Mutating a nanobody against a CdiI immunity protein

The target was a CdiI immunity protein domain-containing protein from Polyangiaceae, possibly a single domain of it. The binder was a nanobody, numbered here sequentially along its chain.

Target sequence: MVKTQLAAIRRLCADLGLPEGGPYTQDWAYELPEEFRSEAHFYRYVDAYQNAAYGDLERQVLVELTLDVVNDLMQRDGGTGEAAWSTLATVIRRHPGLHRDQVEYWASFDADLEDAFTLTPLVRELWNELYGA

Starting nanobody: QVQLVESGGRLVQTGGSLRLSCAASGDTDSIDILGWFRQAPGKEREFVAAIIVEDDKTYYADSVAGRFTISRDNAKNTVALQMNSLKPEDTAIYYCAAKTVLGLRRYTIYWGQGTQVTVSS

Predicted starting complex, target first:
């Protein structure tokens, strides 16, 4: 069982064939090359989330990665992005306590929408649904 | 908070060897990666070597691979850099670095004060 976020990233990279980046990479998910941020890869990461061998840390990494990818898809093609978001929201709803901090980060409550993520309006809706604010 | 103190930097001749050491204190259980960077005069700080605390996997810059060895002593929270076959271009201030990873975007890098290594021709 992995015990750190770094170990979870390294395990997922080995299992899914993703580049790890260097030891001092600042934002691994954001820095993944574009070929790993496609619609097809999004669904591959969602399927990986179901792997019973993965624990909470791997699942947190996968949700962060899929949030980054869905945000890209939404900027590129709103229809593809909306379908992916619907799928990702269902994944998050399975373990709302586990992903609370991630949903809060992407909700960006301290920012005006013009300065926030493309996904932020949808994430704020999910936050209100799950955590009751 | 993590504090890092380097030692061992000095003047050595080309072809010589030197061992740097770095002692970590404070919240050392949070450290995921220990490593070394260096900065020569007029140049940017560059990566030298790193070791992953979990499994001791090591990484080296191409310029030092085969000549430098990073190691650590978990019991004393120290990391060392054994530098062999030194060249004048290895002259730099060497910095110990510790990275703590709190999340995918949530990390802190702590730096030591640096120790001067000078390789004479």
């Amino acid at each position: 069982m992995v015990k750190t976020q770094l170990a979870a990233i390294r395990r997922l990279c080995a299992d899914l064939g993703l580049p790890e980046g260097g030891p001092y990479t600042q934002d691994w998910a954001y820095e993944l090359p574009e070929e790993f941020r496609s619609e097809a890869h999004f669904y591959r990461y969602v399927d990986a989330y179901q792997n019973a061998a993965y624990g909470d840390l791997e699942r947190q990494v996968l949700v962060e990665l899929t949030l980054d990818v869905v945000n890209d898809l939404m900027q590129r093609d709103g229809g593809t992005g909306e379908a992916a978001w619907s799928t990702l929201a269902t994944v998050i709803r399975r373990h709302p306590g586990l992903h609370r901090d991630q949903v809060e980060y992407w909700a960006s409550f301290d920012a005006d929408l013009e300065d926030a993520f493309t996904l932020t309006p949808l994430v704020r809706e999910l936050w209100n649904e799950l955590y009751g604010a | 908070q993590v504090q890092l103190v380097e030692s061992g930097g000095r003047l050595v001749q080309t072809g010589g060897s030197l061992r740097l050491s770095c002692a970590a204190s404070g919240d050392t259980d949070s450290i995921d990666i220990l490593g070394w960077f260096r900065q020569a005069p007029g140049k940017e700080r560059e990566f030298v070597a790193a070791i992953i605390v979990e499994d001791d996997k090591t990484y080296y810059a191409d310029s030092v691979a085969g000549r430098f060895t990073i190691s650590r002593d978990n019991a004393k929270n120290t990391v060392a850099l054994q530098m062999n076959s030194l060249k004048p271009e290895d002259t730099a201030i060497y910095y110990c670095a510790a990275k703590t990873v709190l999340g995918l975007r949530r990390y802190t890098i702590y730096w030591g004060q640096g120790t001067q290594v000078t390789v004479s021709s």

The site took in the target's N-terminal stretch and first helix, a loop from Glu20 to Asp27, and helical residues including Trp28, Val61 and Glu64. All structures and binding effects here were computed, not measured. Each step mutated the best design so far, called the parent sequence. Mutations always refer to the nanobody.

Step 1 made D32E and I33R in CDR1. Asp32 had grazed the target's Thr4 and Leu6, while Ile33 lay against Leu6, Pro23 and Tyr24. The variant was predicted to bind more weakly. It had no reliable pose, but a charged arginine may have suited that nonpolar patch poorly.

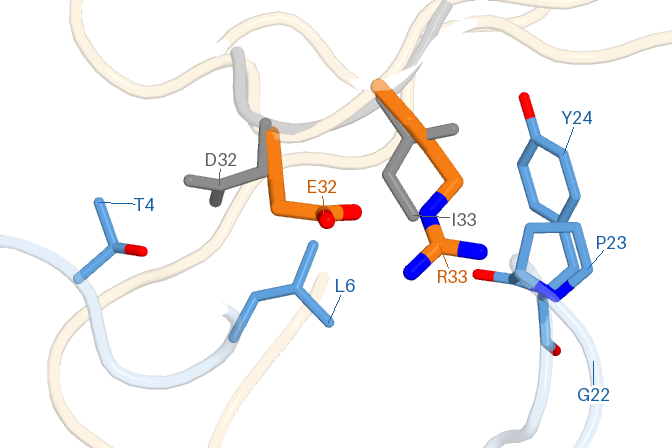
I33R and D32E, laid onto the parent's pose near target Thr4, Leu6, Pro23 and Tyr24, with old side chains gray, new ones orange and target residues blue. Each close-up shows one of several predicted models, with close polar atoms joined by dashes; the text follows the consensus of the predictions, so the two can differ.

Step 2 combined Y59F in CDR2 with L104G in CDR3. Tyr59 had hydrogen-bonded to the target's Glu20 and touched Pro23, and Leu104 had nestled against Ile9, Trp28, Val61 and Glu64. Predicted binding was far weaker, with no trustworthy pose. Losing the hydroxyl, the leucine's hydrophobic bulk or both could explain it.

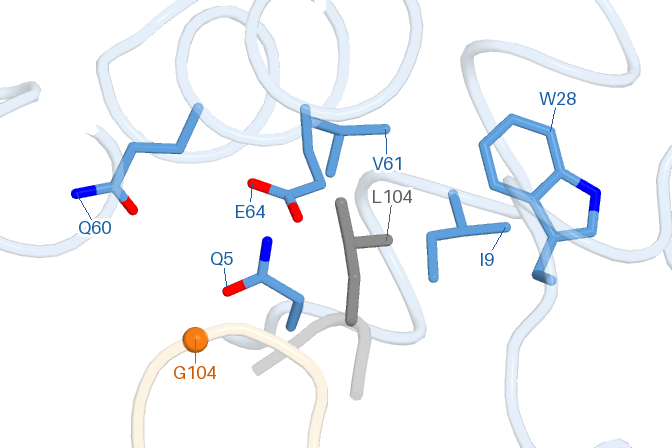
L104G, laid onto the parent's pose near target Ile9, Trp28, Val61 and Glu64.

Step 3 tried K99I and Y107A in CDR3. Lys99 had hydrogen-bonded to the target backbone at Pro23 and Thr25 and rested on Tyr24, and Tyr107 had bonded to Gln26. The pair was predicted to bind more weakly. Its placement was uncertain, though neither new side chain could supply those hydrogen bonds.

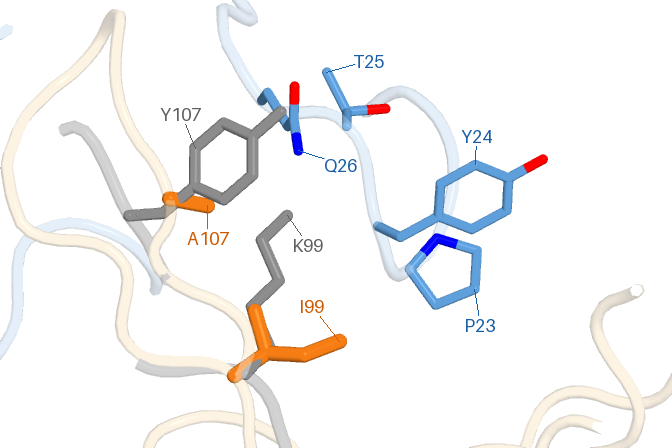
K99I and Y107A beside target Pro23, Tyr24, Thr25 and Gln26.

Step 4 paired I33M, at the contact with the target's Leu6, Pro23 and Tyr24, with V101Y, where valine had just brushed Gln5. Weaker binding was predicted. No dependable pose emerged to show whether either larger residue crowded the interface.

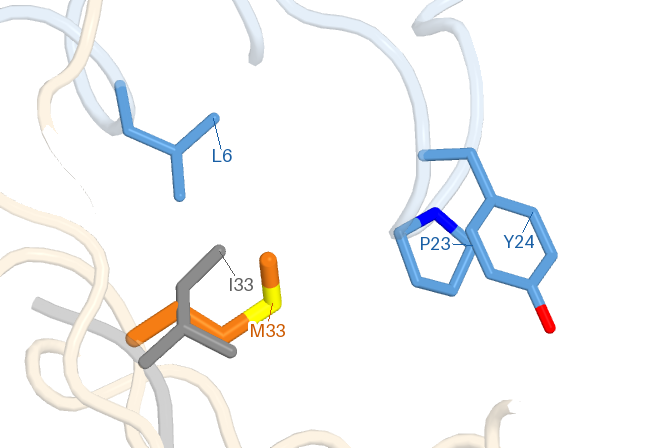
I33M beside target Leu6, Pro23 and Tyr24.

Step 5 was I52S, replacing a CDR2 isoleucine that leaned on the target's Leu6 and Arg10. It was predicted to bind about as tightly as the parent sequence, which was retained. Ser52 hydrogen-bonded to Arg10 and the nanobody's Glu54 reached the backbone of Lys3 and Thr4, while Tyr59 lost its bond to Glu20. Gains and losses may have cancelled.

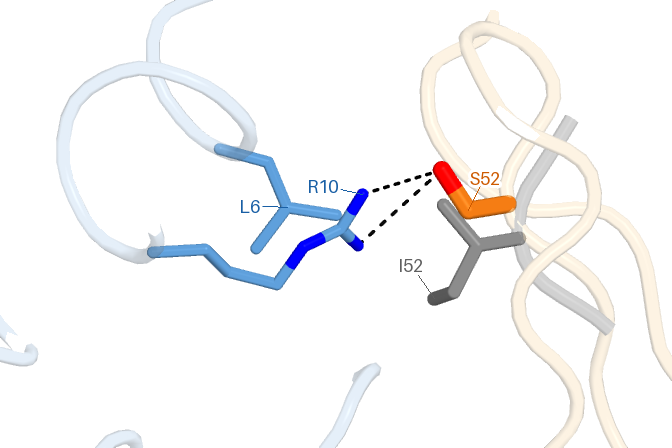
I52S beside target Leu6 and Arg10.

Step 6, D32G, removed the side chain that skimmed the target's Thr4 and Leu6. The variant was predicted to bind more weakly and could not be placed with confidence. So light a contact hardly explained this, though glycine may have loosened CDR1.

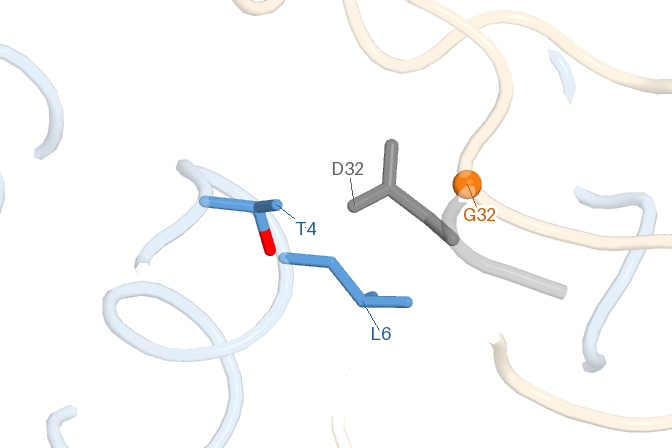
D32G beside target Thr4 and Leu6.

Step 7 joined I33F with D55G. Ile33 had touched the target's Leu6, Pro23 and Tyr24, and Asp55 in CDR2 had formed a salt bridge with Arg10. Predicted binding weakened, and the pose was unresolved. The bulky ring, the missing charge or both may have been responsible.

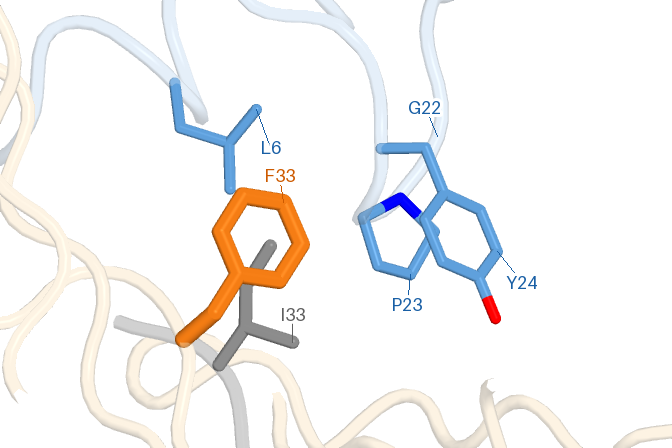
I33F beside target Leu6, Gly22, Pro23 and Tyr24.

Step 8 made D55Q and K99F, changing the partner of the target's Arg10 and the lysine bonded to the Pro23 and Thr25 backbone. This design was predicted to bind far more weakly. It gave no firm pose, but glutamine cannot form a salt bridge and a phenyl ring cannot replace lysine's hydrogen bonds.

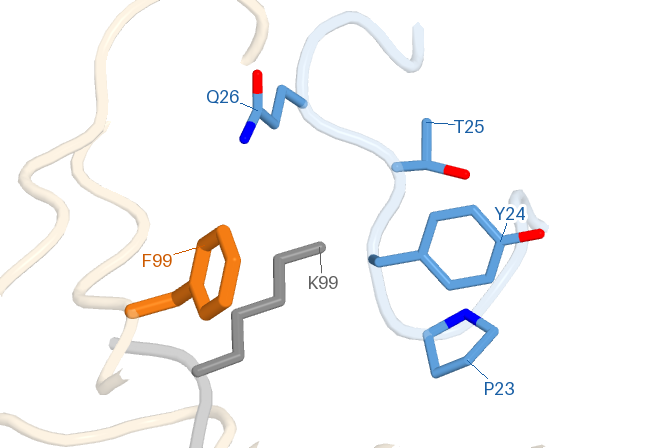
K99F beside target Pro23, Tyr24, Thr25 and Gln26.

Step 9 introduced A50V and I52V in CDR2, where Ala50 had sat on the target's Pro23 and Ile52 on Leu6 and Arg10. The prediction was for weaker binding, without a credible pose. Since serine had been tolerated at 52, crowding at 50 was a plausible but unisolated cause.

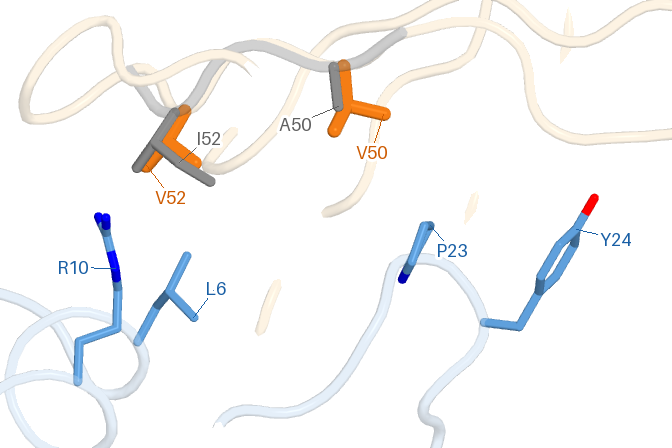
I52V and A50V beside target Leu6, Arg10, Pro23 and Tyr24.

Step 10 combined D32N, at the edge of the target's Thr4 and Leu6, with K99V, at the lysine that held the backbone around Tyr24. It was predicted to bind more weakly. The pose remained unclear, though valine, like isoleucine and phenylalanine, lacked the amine that had reached that backbone.

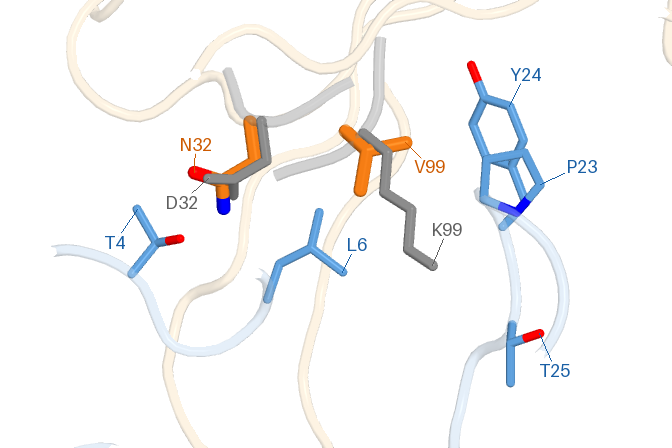
K99V and D32N beside target Thr4, Leu6, Pro23, Tyr24 and Thr25.

Step 11 made D55N and Y59N, where Asp55 had paired with the target's Arg10 and Tyr59 had met Glu20 and Pro23. Far weaker binding was predicted, with no settled pose. Asparagine offered neither the charge of one nor the reach of the other, which may have cost CDR2 its hold.

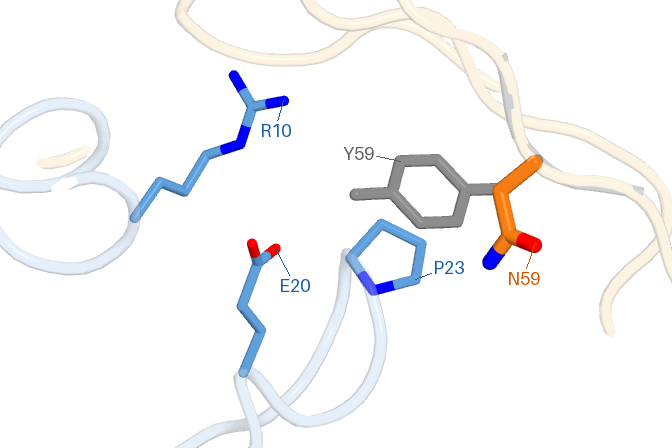
Y59N, laid onto the parent's pose near target Arg10, Glu20 and Pro23.

Step 12 tried K57Y and L104N. Lys57 had sat near the like charge of the target's Arg10, and Leu104 against Ile9, Trp28, Val61 and Glu64. The variant was predicted to bind more weakly. No reliable pose resulted, but a polar residue on that largely hydrophobic patch may have outweighed any relief from repulsion.

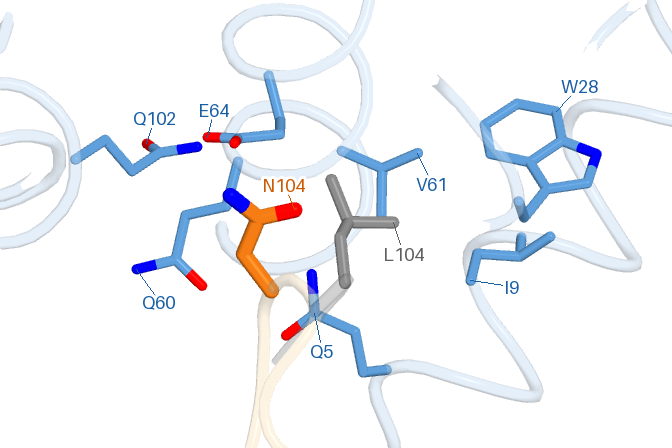
L104N, laid onto the parent's pose near target Ile9, Trp28, Val61 and Glu64.

Step 13 was R105T in CDR3. The arginine had formed salt bridges with the target's Asp27, Glu64 and Asp68 and touched its Tyr105 and Trp106. The variant was predicted to bind far more tightly and became the parent sequence. The pose shifted, with Thr105 tucked against Ile9, Trp28, Ala29 and Glu64, hydrogen-bonded to Asp27 and paired backbone to backbone with Trp28. The nanobody's Ile33 let go of Pro23 and Tyr24, while its framework gained contacts there. A compact residue probably let CDR3 settle closer, which seemed to matter more than the salt bridges.

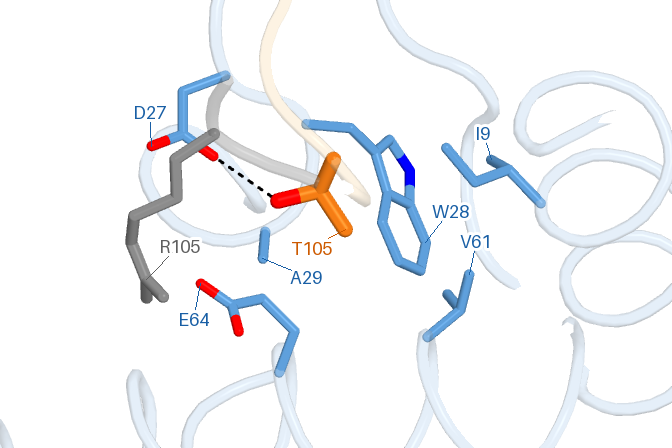
R105T, with the old binder laid onto the new pose, near target Ile9, Asp27, Trp28, Ala29 and Glu64.

Step 14 made G103S and L104I. Both old residues had bonded through their backbones to the target's Gln5, and Leu104 now lay against Gln60, Glu64 and Gln102. The pair was predicted to bind more tightly, and both were carried forward. Ser103 kept its bond, while Ile104 lost its own but added Val61. The nanobody's Arg106 gained a salt bridge with Asp27, and its Trp111 met Tyr24. Better packing may have helped, though neither mutation was tested alone.

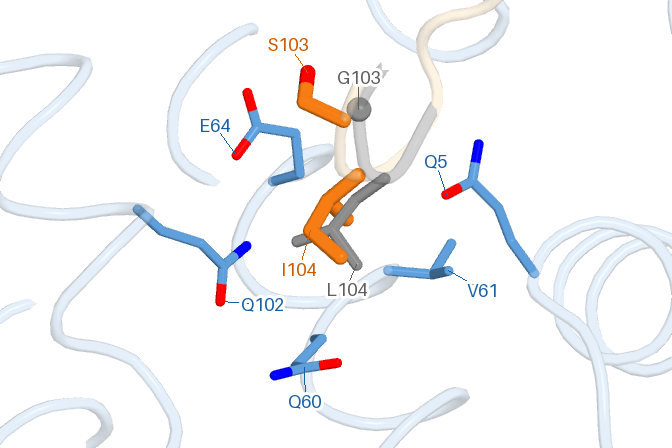
L104I and G103S beside target Gln5, Gln60, Val61, Glu64 and Gln102.

Step 15 applied I104L and T105R. Ile104 had touched the target's Gln60, Val61, Glu64 and Gln102, and Thr105 had engaged Asp27, Trp28, Ala29, Val61 and Glu64. Predicted binding was far weaker. Arg105 regained its salt bridges but lacked the Trp28 backbone pairing, and Leu104 met only Gln5. Together with step 13, this suggested that arginine kept the loop from seating closely.

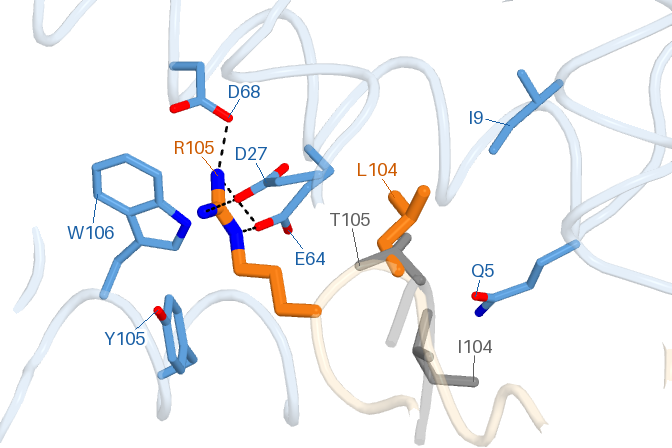
T105R and I104L, with the old binder laid onto the new pose, near target Gln5, Asp27, Glu64 and Asp68.

Step 16 paired D55N with Y107W. Asp55 had bridged to the target's Arg10, while Tyr107 touched Gln5 and bonded to the backbones of Leu6 and Gln26. The design was predicted to bind more weakly. Asn55 made no lasting contact, and Trp107 spread over Gln5, Leu6, Ile9 and Trp28 but lost the Leu6 bond. The added packing apparently did not repay the lost polar contacts.

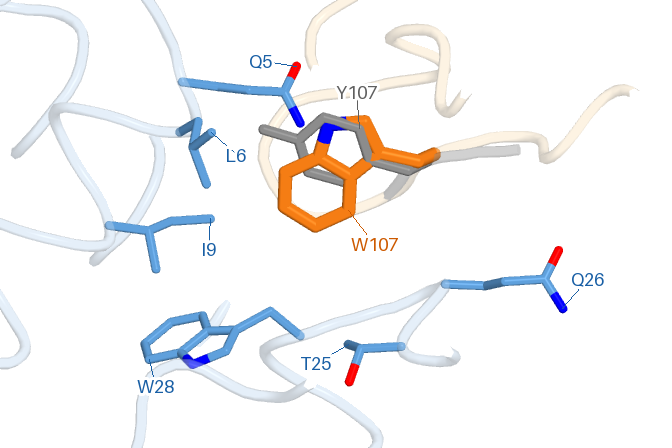
Y107W beside target Gln5, Leu6, Ile9, Gln26 and Trp28.

Step 17 made I33V and S103K. Ile33 by then rested on the target's Leu6, and Ser103 bonded through its backbone to Gln5. Tighter binding was predicted, and both mutations were kept. Lys103 preserved that bond and Val33 moved onto Tyr24. The nanobody's Gly35 and Phe47 also gained contacts with Tyr24, and Ala50 with Pro23, although some others along that loop were lost. The smaller valine may have let Tyr24 settle in, but its share could not be separated from the lysine's.

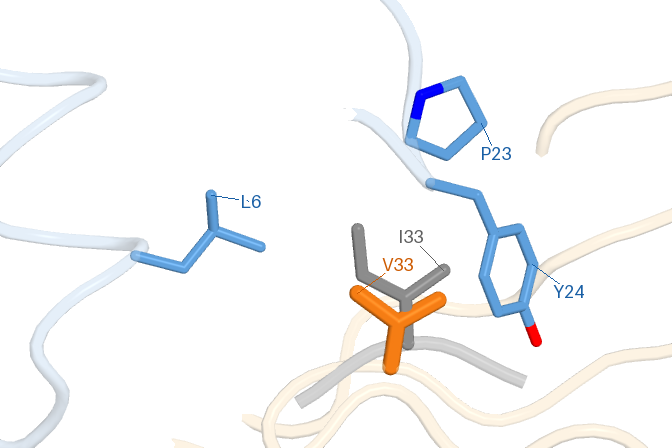
I33V beside target Leu6, Pro23 and Tyr24.

That variant was the best overall, carrying I33V, G103K, L104I and R105T. It was predicted to bind far more tightly than the starting nanobody, with a confidently modelled interface.

Final nanobody: QVQLVESGGRLVQTGGSLRLSCAASGDTDSIDVLGWFRQAPGKEREFVAAIIVEDDKTYYADSVAGRFTISRDNAKNTVALQMNSLKPEDTAIYYCAAKTVLKITRYTIYWGQGTQVTVSS

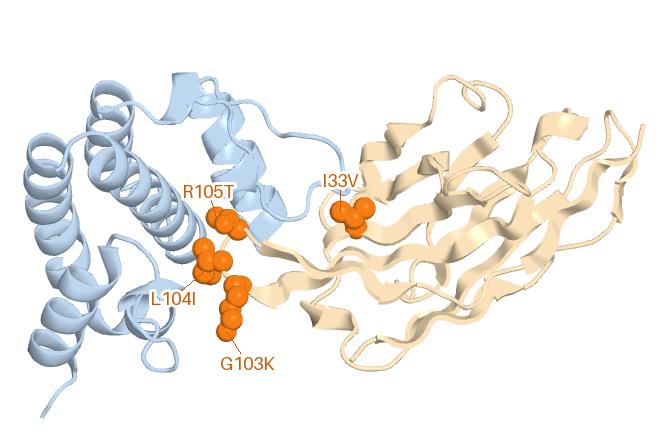
The final complex, with the target pale blue, the nanobody pale orange and side chains that differ from the start as orange spheres.

The predictions favored a nonpolar cradle for the target's Pro23 and Tyr24, built from the nanobody's Val33, Phe37, Phe47, Ala50, Tyr59 and Ile109, with Lys99 bonding to the loop's backbone. In CDR3 they most clearly favored a compact threonine at 105, against the target's Trp28, alongside a branched hydrophobic residue at 104 near Val61 and Tyr107 by Gln5 and Gln26. They also favored keeping Asp32 near Leu6 and the acidic Asp55 opposite Arg10.

The clearest things to avoid were arginine at 105, despite its salt bridges, and glycine at 32. Larger residues at 33, hydrophobic ones at 99, neutral ones at 55, and glycine or asparagine at 104 also accompanied weaker predicted binding, though only ever alongside a second mutation.